# Designing a minibinder against an mRNA interferase

The target was an mRNA interferase from Pseudomonadota, a type of enzyme that cleaves messenger RNA.

Target sequence, possibly one domain of the protein: MLRGEVWWVEFEPAVGSEIRKTRPAVIVSNDAANRNLSRVVVVPVTSSAGRQYPGEAVVTVGGQSSKAMADQIMAADKSRLKTRMGALSKAQMLAVEDAIRVHLALAR

Starting binder, 82 residues: SNFKFEMSPEDLKEPREWFKNFTEDGLLETIEGAIESIESSIEKMKETDDEEEIEEYIEDIMYNIEMIKLAKEFLEKLRAQQ

Backbone model:
Amino acid sequence: MLRGEVWWVEFEPAVGSEIRKTRPAVIVSNDAANRNLSRVVVVPVTSSAGRQYPGEAVVTVGGQSSKAMADQIMAADKSRLKTRMGALSKAQMLAVEDAIRVHLALAR
Amino acid sequence: SNFKFEMSPEDLKEPREWFKNFTEDGLLETIEGAIESIESSIEKMKETDDEEEIEEYIEDIMYNIEMIKLAKEFLEKLRAQQ
């Protein structure tokens, strides 16, 4: 599990639902943390073609144009990472990093 | 403890929607990743005696088997269009 990898991640069910939802997400935590902790930090990816906001980054997943949603950044237990499905390019990871910076109001 | 032996169709609803727009290379990469996840789960099962952990690893193996079947279904559809 390395920074920049895209995985199928199982997210907690919505209130009142027993059905787990699995979505693509990119690992954004650093690799020392990824090796040593029980959790990684992920940014979920959506296939939505809607308008891109500054806290969103365009990425390619499985050859499909998609959006990484920095406003949905979260910690995920490693057991929730089900299937690896590739890794983002360096350029795409820079875009994700910028979206995180914008969303979290971090300095450049 | 009772193992879960059957996956719900809802477990793969989102992957099925995504695969409609995946390239052949994207589908092949998913299959490779699912195989790697199965291998990892098998190795982790060998390292534990905890029945709850073993059950979770078996569920992960079963999930990834179904992921491979689903990706293969879409791969065959794409190749038939060529």
């Amino acid at each position: 599990m390395l920074r920049g990898e895209v995985w199928w991640v199982e997210f907690e069910p919505a209130v009142g639902s027993e059905i787990r939802k699995t979505r693509p997400a990119v690992i954004v935590s650093n690799d020392a943390a990824n090796r040593n902790l029980s959790r990684v930090v992920v940014v979920p990816v959506t296939s939505s073609a809607g308008r891109q906001y500054p806290g969103e980054a365009v990425v390619t997943v499985g050859g499909q144009s998609s959006k990484a949603m920095a406003d949905q950044i979260m910690a995920a237990d490693k057991s929730r990472l089900k299937t690896r499905m590739g890794a983002l390019s360096k350029a795409q990871m820079l875009a994700v990093e910028d979206a995180i910076r914008v969303h979290l109001a971090l300095a450049r | 403890s009772n193992f879960k032996f059957e996956m719900s169709p809802e477990d793969l609803k989102e992957p099925r929607e995504w695969f409609k727009n995946f390239t052949e290379d994207g589908l092949l990469e998913t299959i490779e990743g699912a195989i790697e996840s199965i291998e990892s789960s098998i190795e982790k099962m060998k390292e534990t005696d905890d029945e709850e952990e073993i059950e979770e690893y078996i569920e992960d193996i079963m999930y990834n088997i179904e992921m491979i079947k689903l990706a293969k279904e879409f791969l065959e559809k794409l190749r038939a269009q060529q």

The site consisted mostly of strands, presenting the hydrophobic target residues Trp8, Pro24, Val45 and Val61 and the basic Lys82 and Arg84, along with a loop containing Gly62. The binder approached it with three helices and a connecting loop. All structures and outcomes here were computed by comparing predicted interfaces, and none was measured.

## 1. Asp11Ser + Glu14Gln + Asn64Ser + Met67Tyr

Binding was predicted to fall sharply with Asp11Ser + Glu14Gln + Asn64Ser + Met67Tyr. In helix 3, Ser64 kept the hydrogen bond to target Thr83 but lost the one to the Lys82 backbone, as did binder Ser37. In helix 1, Ser11 had no stable contact. Closer packing by Gln14 and an added contact from Tyr67 to target Thr83 apparently did not compensate. The starting design remained the best design so far.

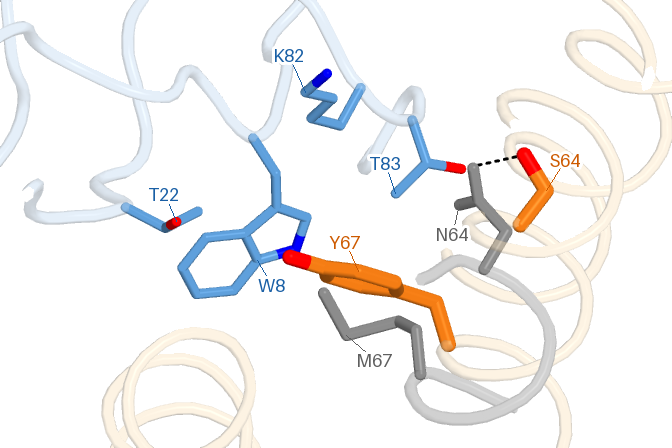
Met67Tyr and Asn64Ser beside target Trp8, Thr22, Lys82 and Thr83, with old side chains gray, new ones orange and target residues blue. Dashes in these pictures mark polar contacts in a single prediction; a bond that most other predictions lack is treated as absent in the text.

## 2. Glu10Asp + Asp11Gln + Gly33Gln

The predicted effect of Glu10Asp + Asp11Gln + Gly33Gln was strongly unfavorable, and the variant could not be placed reliably on the target. Gly33 in helix 2 had grazed target Thr83 and Arg84, so glutamine may have lacked room. The helix 1 edits, near target Ile19 and Thr22, could also have contributed.

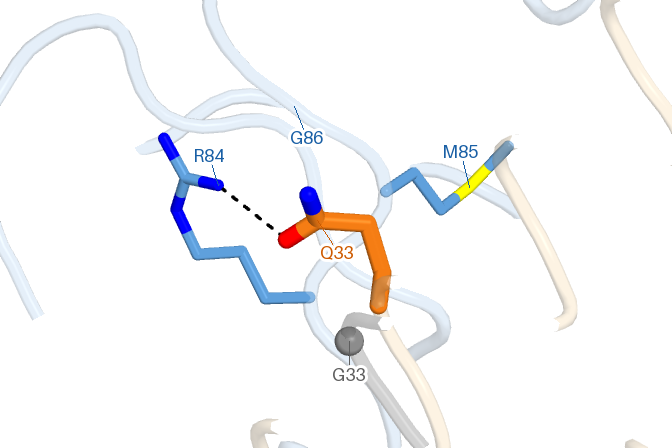
Gly33Gln with target Arg84, Met85 and Gly86.

## 3. Trp18Phe + Glu29Tyr + Glu32Met

Versus the best design so far, Trp18Phe + Glu29Tyr + Glu32Met was expected to bind far worse. Trp18 in helix 1 had lain against target Trp8, Pro24, Val45, Thr46, Ser47, Val61, Gln64 and Ser66. The smaller phenylalanine no longer reached the last three, suggesting an underfilled pocket. In helix 2, Tyr29 also gave up close packing with target Met85 and Gly86, and Met32 made no lasting contact.

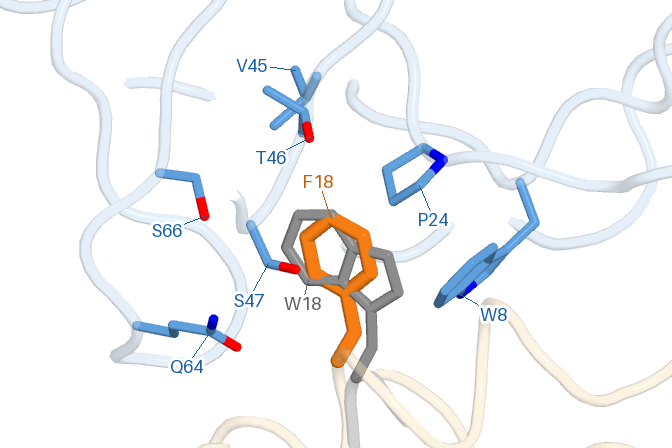
Trp18Phe among target Trp8, Pro24, Val45, Thr46, Ser47, Gln64 and Ser66.

## 4. Lys20Ala

The modelled interaction gained strength with Lys20Ala, which became the best design so far. Neither side chain at this helix 1 position held a contact with the target, so the effect was presumably indirect, perhaps through alanine's preference for helices. Elsewhere, binder Glu14 settled against target Trp8, Phe22 reached Gln64, and Glu59 formed a salt bridge with Arg20, while Thr23 left Gly63.

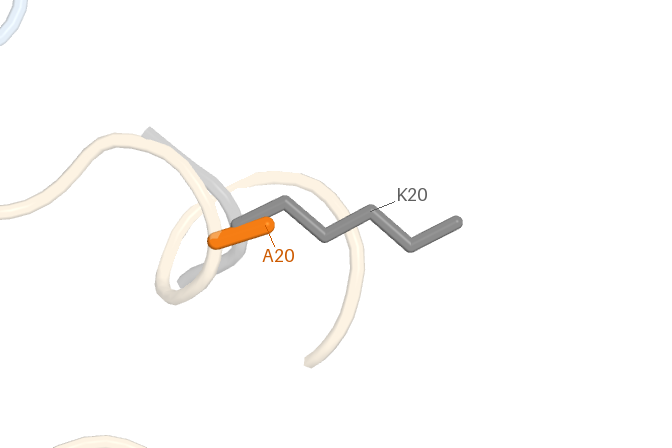
Lys20Ala, with no target residue near enough to draw.

## 5. Asn2Tyr + Trp18Leu + Thr23Tyr + Gly33Asp

Asn2Tyr + Trp18Leu + Thr23Tyr + Gly33Asp appeared to impair predicted binding severely, leaving no dependable model of the complex. Leucine offered much less surface than Trp18, tyrosine removed the threonine hydroxyl that had bonded to the backbone of target Gly62, and aspartate added bulk near Arg84. Any of these could have mattered, whereas Asn2 had been outside the interface.

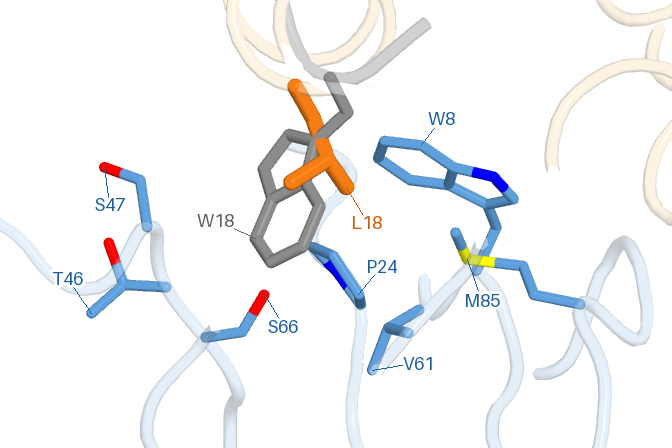
Trp18Leu with target Trp8, Pro24, Thr46, Ser47, Val61, Ser66 and Met85.

## 6. Glu14Tyr + Phe19Ile + Glu36Gln

For Glu14Tyr + Phe19Ile + Glu36Gln, computed binding was far down. Tyr14 exchanged target Trp8 for Lys21, while Ile19, like Phe19, only brushed Trp8. Neutral Gln36 reduced a salt bridge with target Arg84 to a hydrogen bond, and binder Glu29 lost its own bridge to that arginine. Poorer charge pairing was one plausible cause.

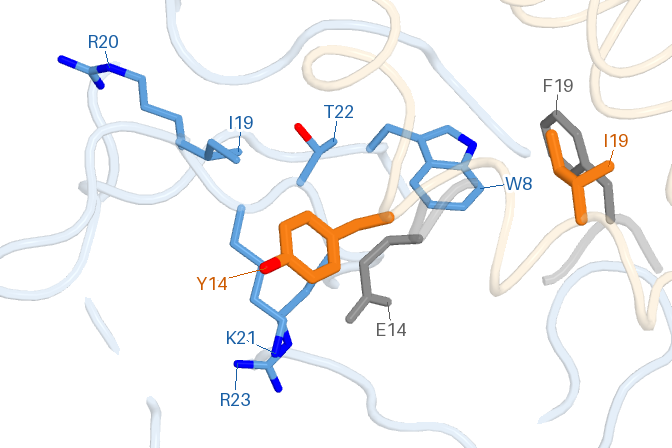
Glu14Tyr and Phe19Ile near target Trp8 and the stretch from Ile19 to Arg23.

## 7. Phe3Glu + Glu29Lys + Asn64Arg

Phe3Glu + Glu29Lys + Asn64Arg had a very unfavorable predicted effect, and no convincing binding arrangement emerged. Binder Glu29 had paired with target Arg84, and Asn64 had hydrogen-bonded to Lys82 and Thr83. Two positive side chains beside this basic strand may have been repelled. Phe3 had no regular target contact.

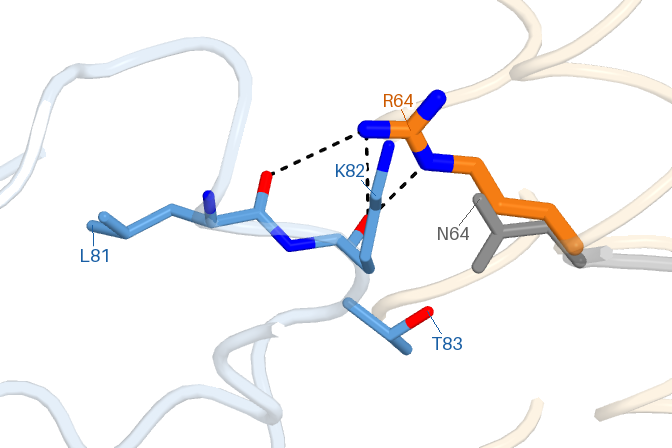
Asn64Arg beside target Leu81, Lys82 and Thr83.

## 8. Lys4His + Leu12Lys + Ser37Val + Tyr63Phe

Lys4His + Leu12Lys + Ser37Val + Tyr63Phe was predicted to bind better than the best design so far, and all four edits were carried forward. In helix 2, Val37 traded serine's hydrogen bond to the target Lys82 backbone for nonpolar contact with Trp7. In helix 3, Phe63 stayed against Lys82 but lost tyrosine's hydrogen bond and packing with Thr22. Binder Glu29 also lost its salt bridge, and positions 4 and 12 stayed off the target. Hydrophobic burial may have outweighed the polar losses, although no edit was tested alone.

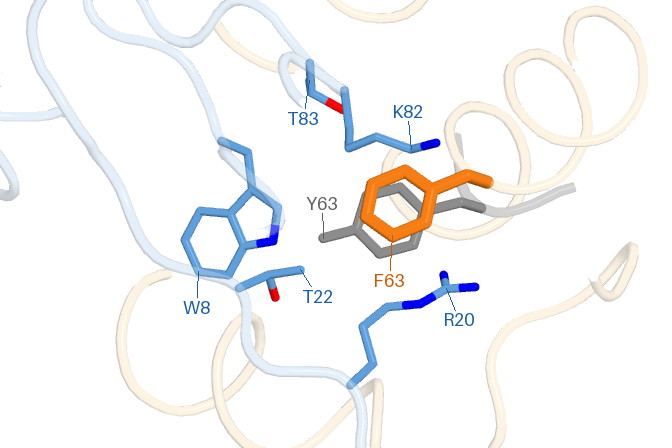
Tyr63Phe with target Trp8, Arg20, Thr22, Lys82 and Thr83.

## 9. Glu29Met

With Glu29Met, the modelled interaction lost strength. Glutamate had rested against target Gly86, whereas methionine only skimmed Gly86 and Arg84. No salt bridge remained to be broken here, so looser packing or the loss of negative charge near the arginine could have been responsible.

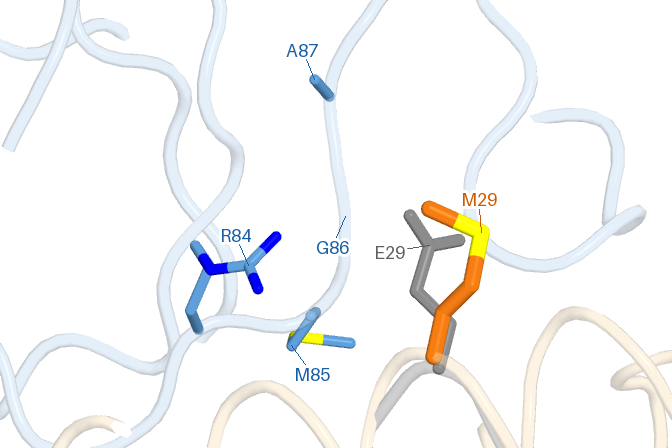
Glu29Met beside target Arg84, Met85, Gly86 and Ala87.

## 10. Pro15Ile + Glu36Asp + Met67Gln

Pro15Ile + Glu36Asp + Met67Gln appeared to improve predicted binding and became the best design so far. Ile15 kept the contact with target Trp8 while restoring a backbone NH to helix 1. The shorter Asp36 retained its salt bridge with target Arg84 and now also nestled against it, and Gln67 shifted from Trp8 to Thr83. Binder Asp11 gained hydrogen bonds to the side chain and backbone of target Thr22. The credit could not be divided among the edits.

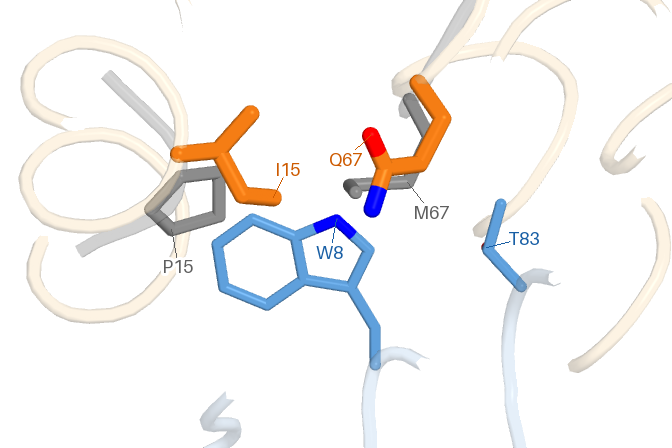
Met67Gln and Pro15Ile with target Trp8 and Thr83.

## 11. Asp60Trp

Predicted binding went down with Asp60Trp. In helix 3, a salt bridge to target Lys82 gave way to contacts with Lys78, Ser79, Leu81 and Lys82, plus a hydrogen bond to the Leu81 backbone. Binder Phe22, however, lost touch with target Gln64. The bulky ring may have disturbed the wider fit despite its extra contacts.

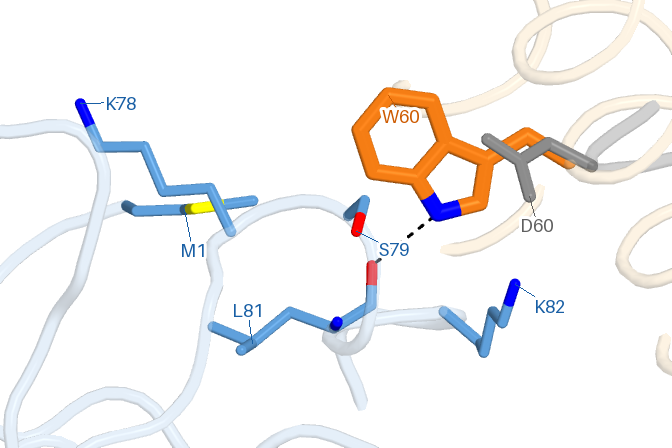
Asp60Trp near target Met1, Lys78, Ser79, Leu81 and Lys82.

## 12. Ile15Ala + Glu29Asp + Val37Ile + Asp60Arg

The computed effect of Ile15Ala + Glu29Asp + Val37Ile + Asp60Arg was markedly unfavorable. Ala15 and Ile37 still met target Trp8 and Trp7, respectively, but the shorter Asp29 lost its hold on Gly86. Arg60 bonded to the target Leu81 backbone instead of pairing with Lys82. Placing a positive charge beside that lysine may have been costly.

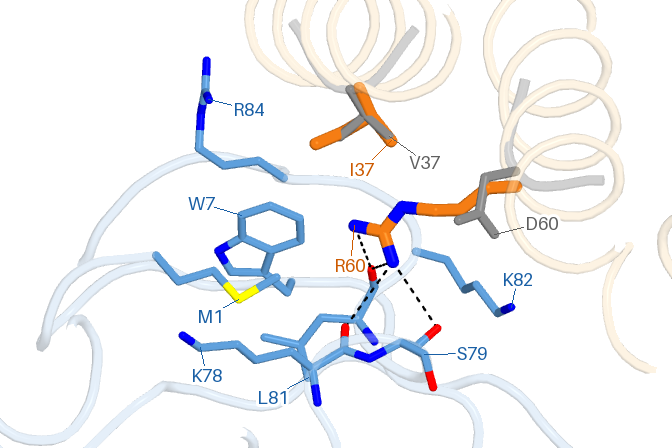
Asp60Arg and Val37Ile with target Met1, Trp7, Lys78, Ser79, Leu81, Lys82 and Arg84.

## 13. Phe22Ile + Thr23Ser + Ala34Arg + Gln67Glu

Compared with the best design so far, Phe22Ile + Thr23Ser + Ala34Arg + Gln67Glu was expected to bind much worse, and its position on the target was unresolved. Phe22 in the binder loop had covered target Val61, Gly62, Gln64 and Met85, while Thr23 had hydrogen-bonded to Gly62. Shrinking both may have loosened the loop. The variant also introduced a large positive residue near target Arg84 and a negative one near Thr83.

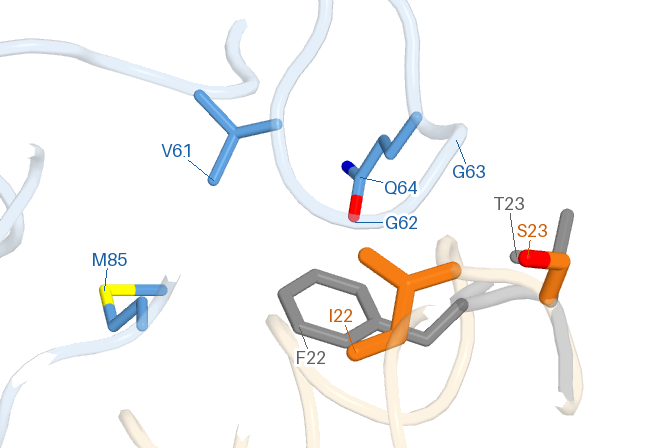
Phe22Ile and Thr23Ser, laid onto the earlier design's pose, with target Val61, Gly62, Gly63, Gln64 and Met85.

## 14. Asp11Ser + Gly26Ala + Asp60Asn

The predicted interaction weakened with Asp11Ser + Gly26Ala + Asp60Asn. Ser11 bonded to the side chain of target Thr22 but not its backbone, and Asn60 made a hydrogen bond to Lys82 in place of a salt bridge. Ala26 in helix 2 pressed against target Gly62, while binder Thr23 lost one of its bonds there, hinting that the added methyl group crowded the loop.

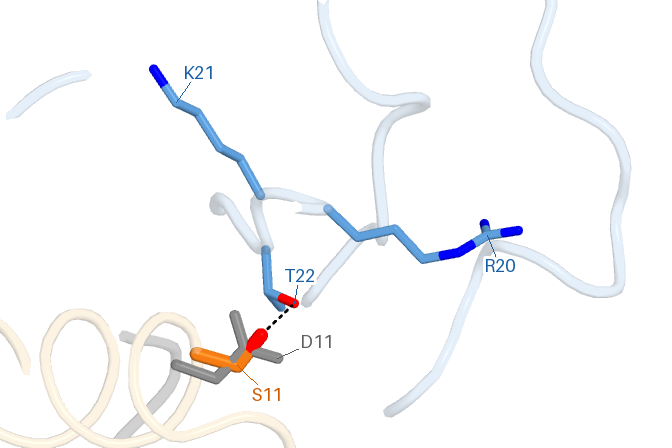
Asp11Ser beside target Arg20, Lys21 and Thr22.

## 15. Asp60Glu

Asp60Glu appeared to have little effect on predicted binding and was not retained. Glutamate lost the salt bridge with target Lys82 and only grazed Leu81. That particular bridge therefore seemed dispensable, at least when the negative charge was kept.

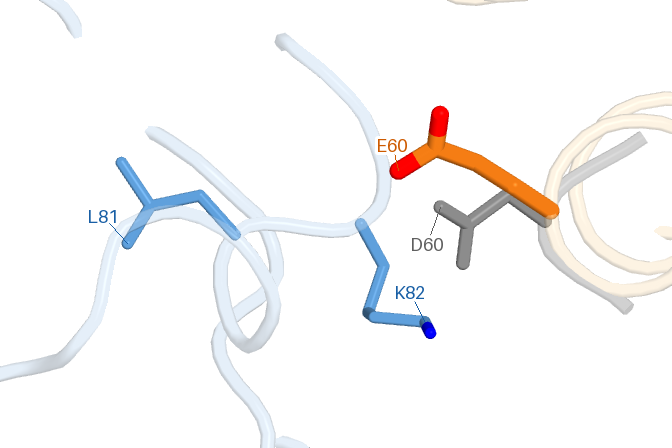
Asp60Glu with target Leu81 and Lys82.

## 16. Asn21Lys

For Asn21Lys, computed binding was essentially flat, and the best design so far stayed unchanged. Both side chains lay against target Gln64, suggesting that this helix 1 contact tolerated added length and charge.

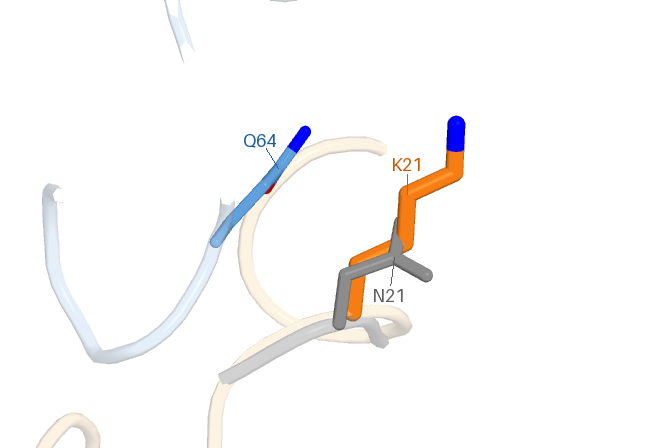
Asn21Lys beside target Gln64.

## 17. Asp11Tyr + Phe19Trp + Phe22Ile

The predicted effect of Asp11Tyr + Phe19Trp + Phe22Ile was strongly unfavorable. Tyr11 spread over target Glu10, Arg20, Lys21 and Thr22, bonding to Glu10 but giving up both hydrogen bonds to Thr22. Binder Glu14 moved from target Trp8 toward Lys21, and Trp19 found no stable partner. Ile22 kept only Gly62 among phenylalanine's partners, so lost hydrophobic packing probably contributed.

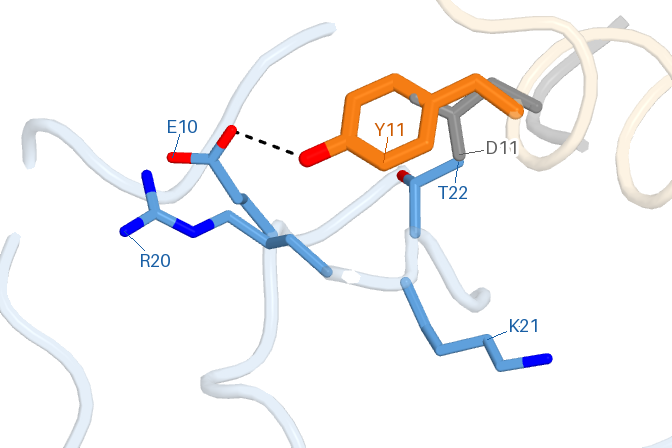
Asp11Tyr with target Glu10, Arg20, Lys21 and Thr22.

## What the target wants from a binder

The overall best design was variant 10, which had a confidently modelled interface and was predicted to bind far better than the start. It carried Lys4His + Leu12Lys + Pro15Ile + Lys20Ala + Glu36Asp + Ser37Val + Tyr63Phe + Met67Gln.

Final sequence: SNFHFEMSPEDKKEIREWFANFTEDGLLETIEGAIDVIESSIEKMKETDDEEEIEEYIEDIMFNIEQIKLAKEFLEKLRAQQ

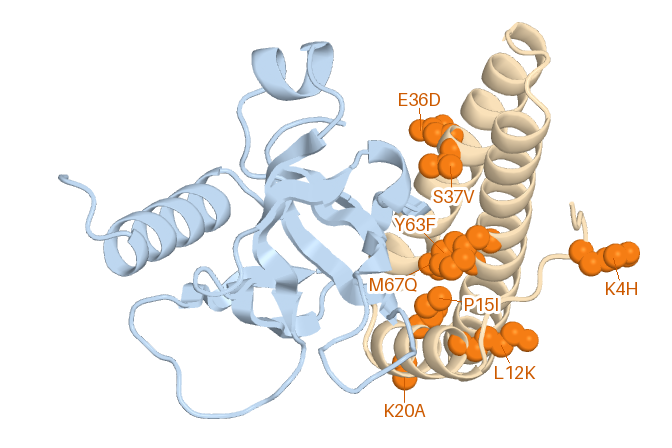
The final complex, with the target pale blue, the binder pale orange and side chains that differ from the start as orange spheres.

The predictions favored large aromatic side chains at binder positions 18 and 22: tryptophan in the pocket lined by target Trp8, Pro24 and Val45, and phenylalanine across Val61 and Met85. Around them, binder Ile15, Val37 and Phe63 supplied nonpolar contact with target Trp8, Trp7 and Lys82, respectively. Short polar side chains provided hydrogen bonds, from binder Asp11 to target Thr22, Thr23 to Gly62, and Asn64 to Lys82 and Thr83. Acidic residues were favored along the basic strand, with glutamate at 29, aspartate at 36 and either at 60.

The predictions argued against shrinking the two aromatic anchors, placing positive charge beside target Lys82 or Arg84, and adding bulk at binder positions 26, 33 or 60. Most of this evidence came from combined edits, so these preferences remained inferences.